Mutating an antibody Fv against a bacterial nucleotidyltransferase domain-containing protein

The target is a nucleotidyltransferase domain-containing protein from Bacteria: MLSETDQQIVNRFKGLLHEQGVPVEDLIVFGSRARGDAETDSDLDILIVVSRKDKEVVRIVDHCAWEIGFNESIIIQPVVMTHQQAYESPERVSLLMQAVREEGVHV

The starting Fv, with its heavy (H:) and light (L:) chains each numbered sequentially, is: VH: EVKLEESGGGLVQPGGSMKLSCATSGFDFRSSRIDWVRQSPEKGLEWVAEIFNKPRNYATYYAESVKGRFTISRDDSKRRVYLQMNTLRAEDTGIYYCTGIKYGPTYPQYWGQGTLVTVSA VL: DVVMTQTPLSLPVSLGNQASISCRSSQSLLRSSGNTMLHWYLQKPGQSPKLLIYKASNRASGVPDRFSGSGSGTDFTLKISRVEAEDLGVYFCSQSIGVIPTFGSGTKLEIK

Predicted structure:
């Protein structure tokens, strides 16, 4: 349940990730903004599922989150996982992935 | 008033170690990203390292020229950033600036006055 | 890395005259959002760099309106309409289009 403002922020973030060459397979907002109980200053929690994860990809994601978050006056908290990490490994049963499955908004 | 004050520079032999410190005040340090930038006559201004804040798990990134030799760290309770420099080389000589700030944009807004590091036999 | 090329390296100028400094990047600095990720700094003698212009044309706080930035894509210009003694120093351009910021080599503005 994303607000129109949050949807616009996520679209700008997705666009910048693409521009910077991040191999995004999926973007999933979770946490309070996905649940619809966020306050104005709540963080934007977002899982980025990528086809390839290395330190350079994570660095680019950190910078994109910083730039968009600064421009929008919010904190974007990205989590980067490969498809295997998110869906096929022990991490799929983590508390994080439970929250993503229960409340995540695919964008 | 935003202040960044570097310290810890000096003369060191090649292969030696040195730790720089940056004391900050006048802005929201916990919400800020902090970078080190150095300046030399040969290479001009050169980005060295960055450290993100707590929401990004204090992620650190380094210029290729210093990767594996330098370590950036921060202490949010003391509002300080550090640069541990190991295996120093002559090309590391320069003035080291602590940069960054309450607006943490993609470009440095505030700079300290710098601390001189001289790596010489 | 994005290469930033400044010209001239030295610019002697008479006080009260206009000065113009060029900066060229090895790739476009235009973000798809429309922002141009090009910035200018002034380093006065014995001082650290200070932000002068951000995003190509926006003056930082406290910067006089005699400073103006322009350009797009890969070619950028900083103009000082009436040079004053306090404007002397070294001007650097810088990019933030990539994750690694890079700087031009500087242009020294000095009395003719």
């Amino acid at each position: 349940m994303l607000s129109e403002t949050d949807q616009q922020i996520v679209n700008r973030f997705k666009g910048l990730l693409h521009e910077q060459g991040v191999p995004v397979e999926d973007l999933i907002v979770f946490g309070s903004r996905a649940r619809g109980d966020a306050e104005t200053d709540s963080d934007l929690d977002i899982l980025i599922v990528v086809s390839r994860k290395d330190k350079e990809v994570v660095r680019i994601v950190d910078h994109c989150a910083w730039e968009i978050g600064f421009n929008e006056s919010i904190i974007i908290q990205p989590v980067v996982m490969t498809h295997q990490q998110a869906y096929e490994s022990p991490e799929r049963v983590s508390l994080l992935m439970q929250a993503v499955r229960e409340e995540g908004v695919h964008v | 008033e935003v202040k960044l004050e570097e310290s810890g520079g000096g003369l060191v032999q090649p292969g030696g170690s040195m730790k720089l410190s940056c004391a900050t005040s006048g802005f929201d340090f916990r919400s800020s990203r902090i970078d080190w930038v150095r300046q030399s006559p040969e290479k001009g201004l050169e980005w060295v390292a960055e450290i993100f804040n707590k929401p990004r798990n204090y992620a650190t990134y380094y210029a290729e020229s210093v990767k594996g030799r330098f370590t950036i760290s921060r202490d949010d309770s003391k509002r300080r950033v550090y640069l541990q420099m190991n295996t120093l080389r002559a090309e590391d000589t320069g003035i080291y600036y602590c940069t960054g700030i309450k607006y943490g944009p993609t470009y440095p807004q505030y700079w300290g006055q710098g601390t001189l590091v001289t790596v010489s036999a | 890395d994005v290469v930033m090329t400044q010209t001239p390296l030295s610019l002697p100028v008479s006080l009260g005259n206009q000065a113009s400094i060029s900066c060229r990047s090895s790739q476009s600095l235009l973000r798809s959002s429309g922002n141009t990720m090009l910035h200018w700094y002034l380093q006065k003698p014995g001082q650290s760099p200070k932000l002068l212009i951000y995003k190509a044309s926006n003056r930082a706080s406290g910067v006089p309106d005699r400073f103006s930035g322009s350009g797009s894509g890969t070619d950028f210009t900083l103009k000082i309409s009436r040079v004053e003694a306090e404007d002397l120093g070294v001007y650097f351009c810088s990019q933030s289009i990539g994750v690694i910021p890079t700087f031009g080599s500087g242009t020294k503005l000095e009395i003719k």

All structures and effects described here come from computation, and none has been measured in an experiment.

What happens when the starting design takes H:R56M and L:L30V? H:Arg56, in CDR-H2, packs against the target's Asp62 and Pro78 and forms a salt bridge with Asp62; L:Leu30, in CDR-L1, only grazes the target's Glu19. The pair is predicted to strengthen binding, and this design becomes the incumbent, the best so far. H:Met56 keeps both packing contacts without the charge, while L:Val30 stays peripheral. The salt bridge appears dispensable, although the contacts do not explain the gain.

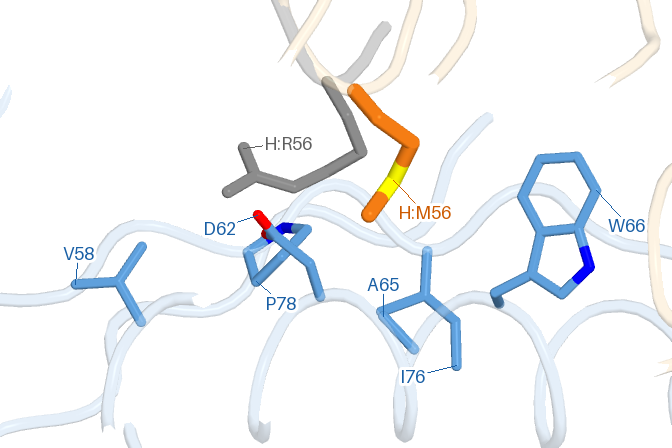
H:R56M near Asp62 and Pro78, with the old side chain gray, the new one orange and the target's residues blue. The close-ups each come from a single predicted structure, whose polar contacts are dashed; the text counts only contacts that most of the models share.

How does the incumbent respond to H:E50L and H:A59Y, both in CDR-H2? H:Glu50 forms a salt bridge with the target's Arg59 and both hydrogen-bonds to and packs against His63, on the same helix; H:Ala59 brushes Asp62. The design scores far below the incumbent, with no reliable binding pose. Leucine can make neither polar bond, a plausible cause, though the bulky tyrosine may also interfere.

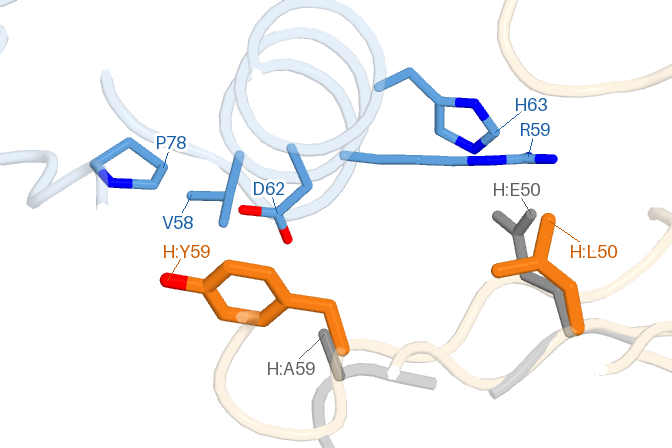
H:A59Y and H:E50L overlaid on the incumbent's pose, near the target's Arg59, Asp62 and His63.

What about H:Y103W with L:G98R? H:Tyr103, in CDR-H3, lies against the target's Trp66, Gly69, Phe70, Ile74 and Ile75 and hydrogen-bonds to the Ile74 backbone; L:Gly98, in CDR-L3, skims Gln20. Predicted binding is essentially unchanged, so the incumbent stays. H:Trp103 covers much the same patch and bonds to the Trp66 backbone instead, while L:Arg98 hardly engages. H:Pro55 gains a backbone hydrogen bond to the target's Gln77, but H:Met56 loses Pro78 and H:Pro105 loses Phe70, so the changes may cancel.

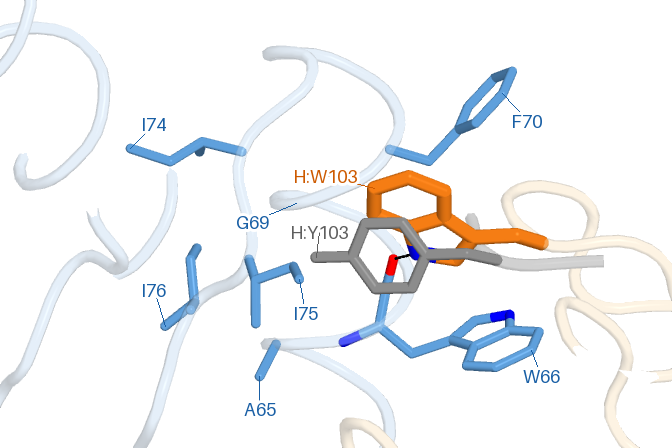
H:Y103W beside the target's Trp66, Phe70 and Ile74.

What follows from H:E50Q and L:S32Y? H:Glu50 holds the target's Arg59 and His63, and L:Ser32, in CDR-L1, hydrogen-bonds to Glu19 through both backbone and side chain. The pair is predicted to weaken binding greatly, and no convincing complex emerges. Glutamine keeps glutamate's shape but lacks its charge, and tyrosine may be too large to replace the serine; either could be responsible.

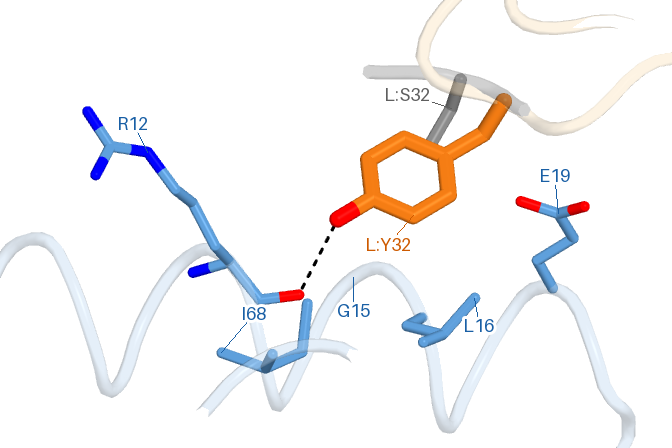
L:S32Y near the target's Leu16 and Glu19.

How do H:R33T and H:E50Y fare? H:Arg33, in CDR-H1, rests on the target's Trp66, and H:Glu50 bonds to Arg59 and His63. This design falls far below the incumbent and has no dependable pose. Tyrosine cannot form the salt bridge, and threonine may be too short to reach Trp66.

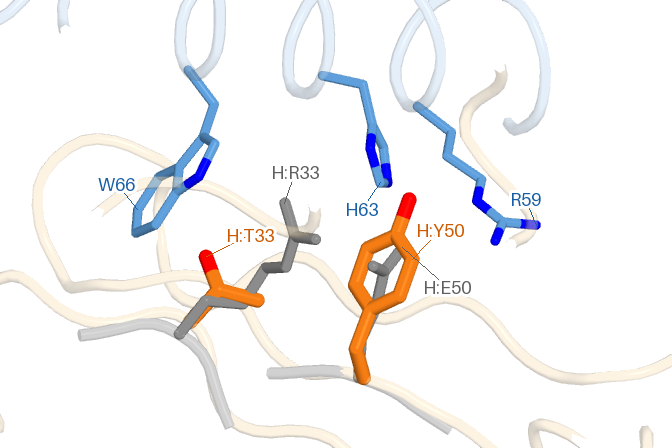
H:E50Y and H:R33T overlaid on the incumbent's pose, near the target's Arg59, His63 and Trp66.

And if the same positions, facing those same target residues, take H:R33L and H:E50D? The design scores below the incumbent but retains a pose. H:Leu33 still packs on Trp66, and H:Asp50 still hydrogen-bonds to His63, but the Arg59 salt bridge is gone. New packing by H:Tyr61 on Asp62 and His63 and by L:Ile100 on Arg59 does not make up the difference. Aspartate, one carbon shorter than glutamate, probably has the charge without the reach.

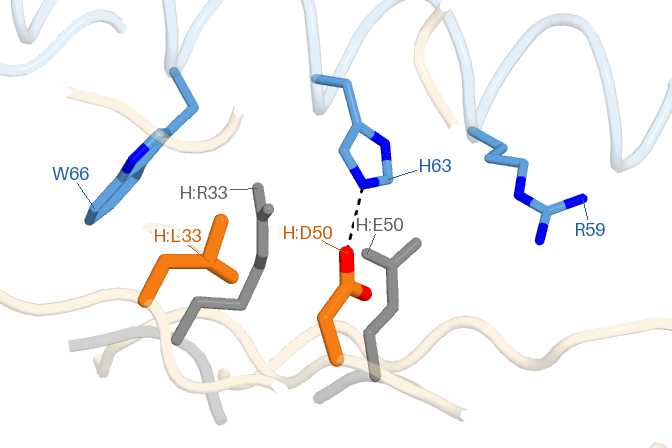
H:E50D and H:R33L near the target's Arg59, His63 and Trp66.

What do H:F52Y and H:P55R do to CDR-H2? H:Phe52 packs against the target's Asp62, His63 and Trp66, and H:Pro55 against Ile75 on a strand. Together they are predicted to weaken binding. H:Tyr52 keeps only Trp66, while H:Arg55 still meets Ile75. The added hydroxyl may push the ring off the helix, and losing proline may loosen the loop.

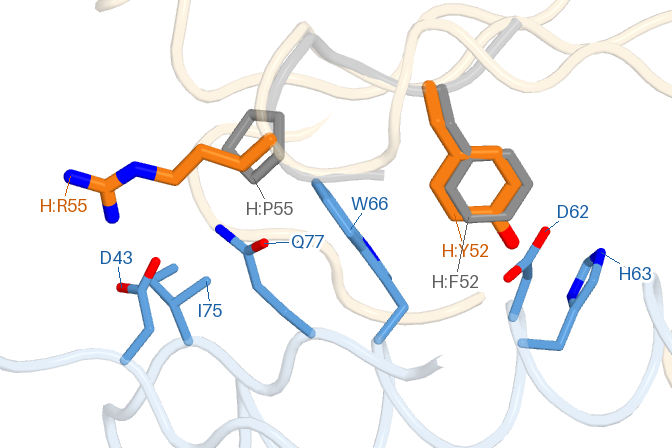
H:F52Y and H:P55R near the target's Asp62, His63, Trp66 and Ile75.

Where do H:S32T and H:G104R leave the design? H:Ser32, in CDR-H1, is at the fringe of the target's Trp66, and H:Gly104, in CDR-H3, lightly touches Trp66, Glu67 and Phe70. It scores below the incumbent. H:Thr32 remains marginal and H:Arg104 packs on Phe70, so the contacts give no clear reason; perhaps the loop needs glycine's flexibility.

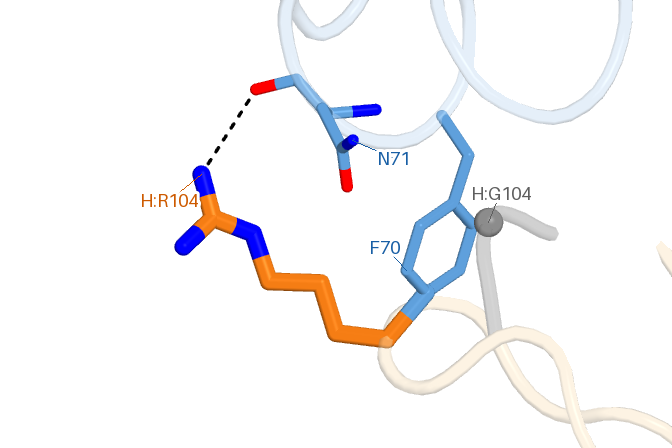
H:G104R near the target's Phe70 and Asn71, with the earlier binder overlaid on the new pose.

What is the effect of H:I101R with L:I100T? H:Ile101, in CDR-H3, makes glancing contact with the target's Trp66, as L:Ile100, in CDR-L3, does with Arg59. The pair is predicted to strengthen binding and joins the incumbent. H:Arg101 packs on Trp66, L:Thr100 hydrogen-bonds to Arg59, and H:Met56 now reaches Ala65. A long arginine suits an aromatic face and a hydroxyl suits a charged partner, so either mutation may contribute.

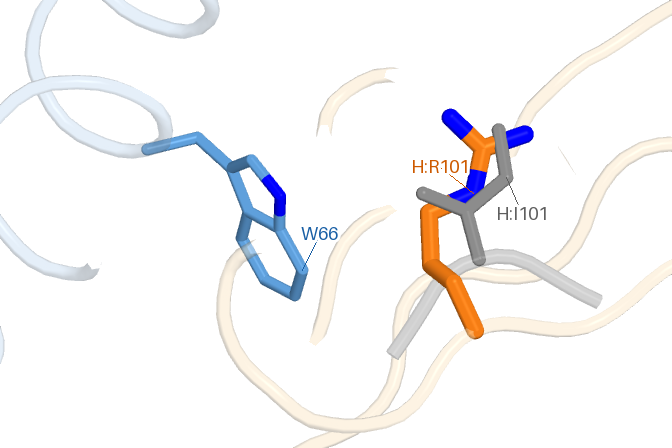
H:I101R beside the target's Trp66.

How does this incumbent take H:E50Q and H:N53L? H:Glu50 still bonds to the target's Arg59 and His63, while H:Asn53, in CDR-H2, scarcely meets Trp66. The result scores far below the incumbent, with no trustworthy pose. Glutamine has now given this outcome with two different partners, which points to the missing negative charge.

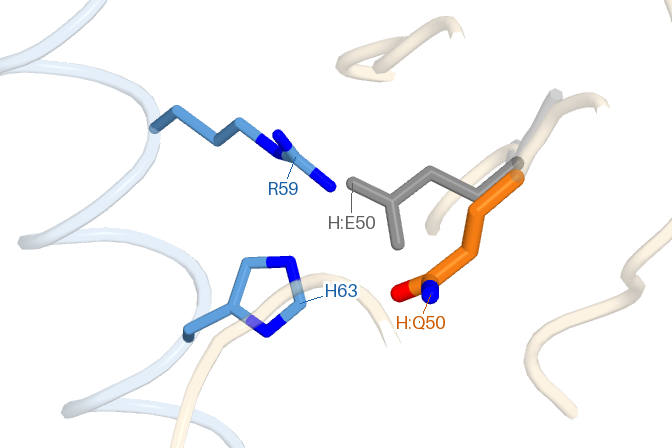
H:E50Q overlaid on the incumbent's pose, near the target's Arg59 and His63.

What comes of H:M56L and L:V99Q? H:Met56 now lies against the target's Ala65 and Trp66. L:Val99, in CDR-L3, packs against Arg59, Ile60 and His63 and makes a backbone hydrogen bond to Arg59. Predicted binding weakens sharply, and the Fv cannot be placed with confidence. Glutamine may be too long and polar for valine's niche, or branched leucine may fit less well than flexible methionine.

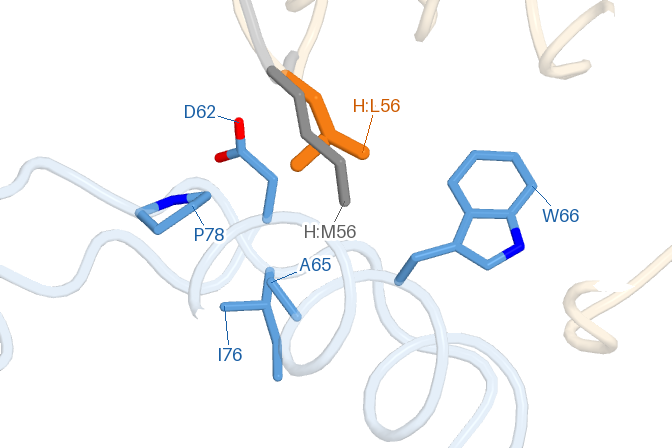
H:M56L overlaid on the incumbent's pose, near the target's Ala65 and Trp66.

How do H:R33M and H:Y103I compare? H:Arg33 rests on the target's Trp66, and H:Tyr103 on Trp66, Gly69 and Ile75. The design scores above the incumbent and replaces it. H:Met33 packs on both His63 and Trp66, whereas H:Ile103 merely grazes Phe70. H:Pro105 gains packing on Glu67 and L:Arg31 on Glu19, while H:Met56 loses Ala65 and H:Arg101 loses Trp66. Methionine may nestle well against the two rings, or the smaller residue at H:103 may let the loop settle; the two effects cannot be separated.

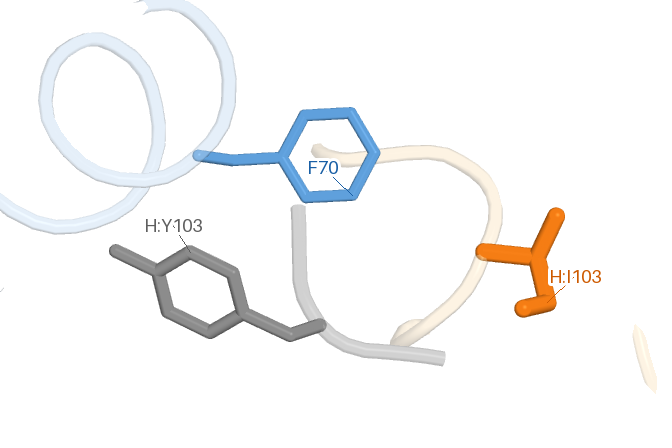
H:Y103I near the target's Phe70, with the earlier binder overlaid on the new pose.

What happens with H:E50W and H:F52Y? H:Glu50 bonds to the target's Arg59 and His63, and H:Phe52 spans Asp62, His63 and Trp66. The pair is predicted to weaken binding severely, leaving no credible pose. Tryptophan removes the salt bridge and probably crowds the helix, and tyrosine at H:52 has already appeared in a lower-scoring design.

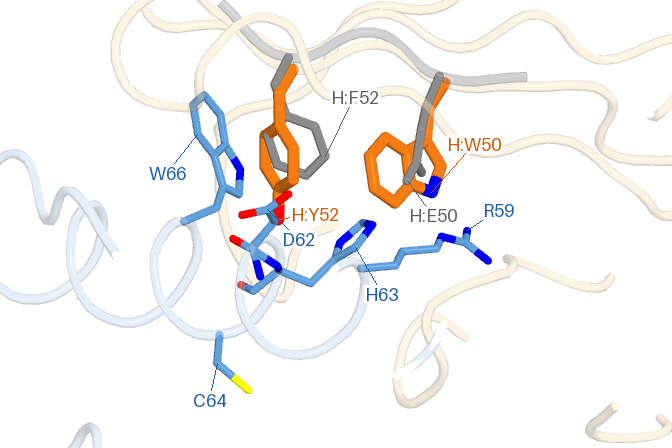
H:F52Y and H:E50W overlaid on the incumbent's pose, near the target's Arg59, Asp62, His63 and Trp66.

What about H:P55N and L:V99H? H:Pro55 contacts the target's Ile75, and L:Val99 sits among Arg59, Ile60 and His63. This design scores far below the incumbent, and its placement is uncertain. Both mutations put a polar side chain against an isoleucine, and histidine's ring may also be too wide for the space.

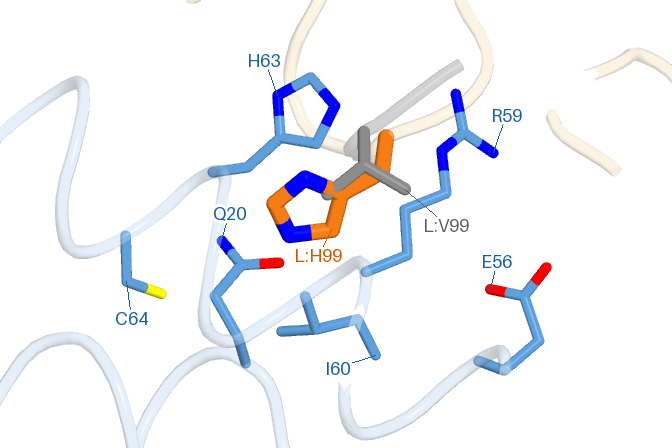
L:V99H overlaid on the incumbent's pose, near the target's Arg59, Ile60 and His63.

How does the incumbent respond to H:S31N and L:V99K? H:Ser31, in CDR-H1, only brushes the target's Trp66, while L:Val99 packs on Arg59, Ile60 and His63. Binding is predicted to be much weaker, with no reliable pose. Since H:Ser31 is peripheral, suspicion falls on lysine, which would put a long, positive side chain beside Arg59.

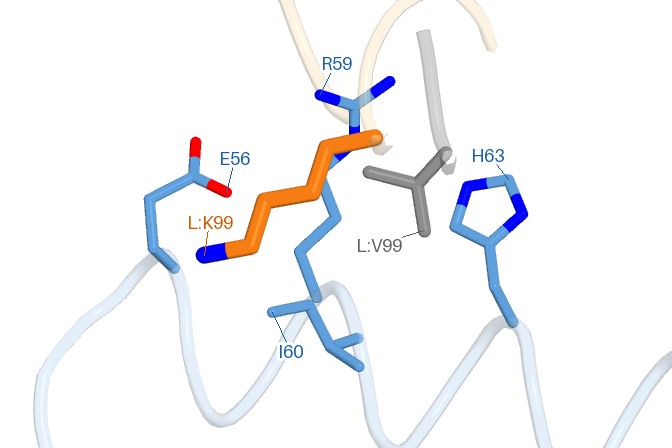
L:V99K overlaid on the incumbent's pose, near the target's Arg59, Ile60 and His63.

What do H:E50L and H:F52M do? H:Glu50 pairs with the target's Arg59 and His63, and H:Phe52 covers Asp62, His63 and Trp66. The design scores far below the incumbent and yields no convincing complex. Leucine again forfeits the polar bonds, a loss that may hide whatever methionine does in place of the ring.

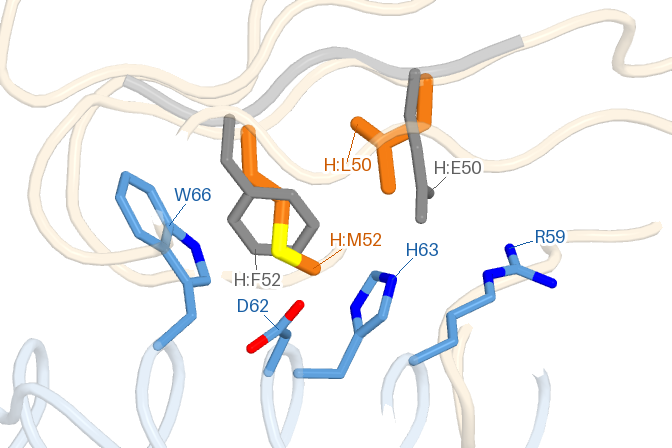
H:F52M and H:E50L overlaid on the incumbent's pose, near the target's Arg59, Asp62, His63 and Trp66.

The best design overall carries H:R33M, H:R56M, H:I101R, H:Y103I, L:L30V and L:I100T. It scores far above the start, and its interface is predicted with confidence: VH: EVKLEESGGGLVQPGGSMKLSCATSGFDFRSSMIDWVRQSPEKGLEWVAEIFNKPMNYATYYAESVKGRFTISRDDSKRRVYLQMNTLRAEDTGIYYCTGRKIGPTYPQYWGQGTLVTVSA VL: DVVMTQTPLSLPVSLGNQASISCRSSQSLVRSSGNTMLHWYLQKPGQSPKLLIYKASNRASGVPDRFSGSGSGTDFTLKISRVEAEDLGVYFCSQSIGVTPTFGSGTKLEIK

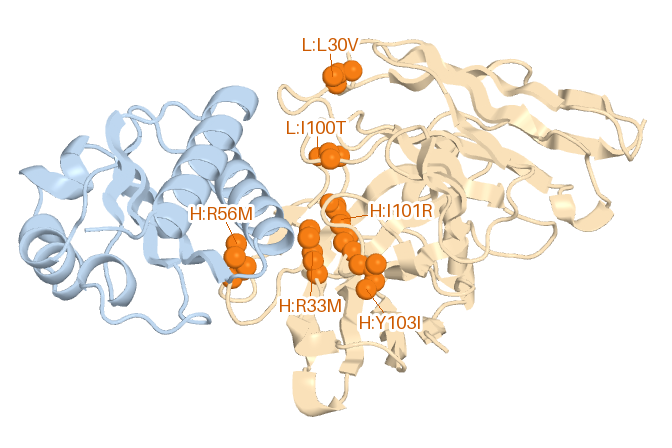
The whole final complex, with the target pale blue, the binder pale orange and the side chains that differ from the start shown as orange spheres.

The predictions favor a binder centered on the target helix bearing Arg59, Asp62, His63 and Trp66. Every mutation in this set came with a partner, so the clearest lessons are those that recur. H:50 appears to need glutamate, both negative and long enough to reach Arg59: aspartate accompanies a lower score, and every uncharged replacement a lost pose. L:99 favors compact, nonpolar valine against Arg59, Ile60 and His63, rather than glutamine, histidine or lysine.

Around these, the models favor phenylalanine at H:52 and methionine at H:33 against His63 and Trp66, methionine at H:56 by Asp62 and Pro78, and threonine at L:100 bonding to Arg59. H:103 needs no aromatic ring. H:Trp47 on Arg59, H:Tyr61 on Asp62, H:Pro105 and H:Thr106 on Glu67, and L:Arg31 with its salt bridge to Glu67 also support the modelled interface, though none was varied. On thinner evidence, the predictions favor keeping H:Pro55, H:Gly104 and L:Ser32. Above all, they argue against removing the acid at H:50 or putting a larger, polar side chain at L:99.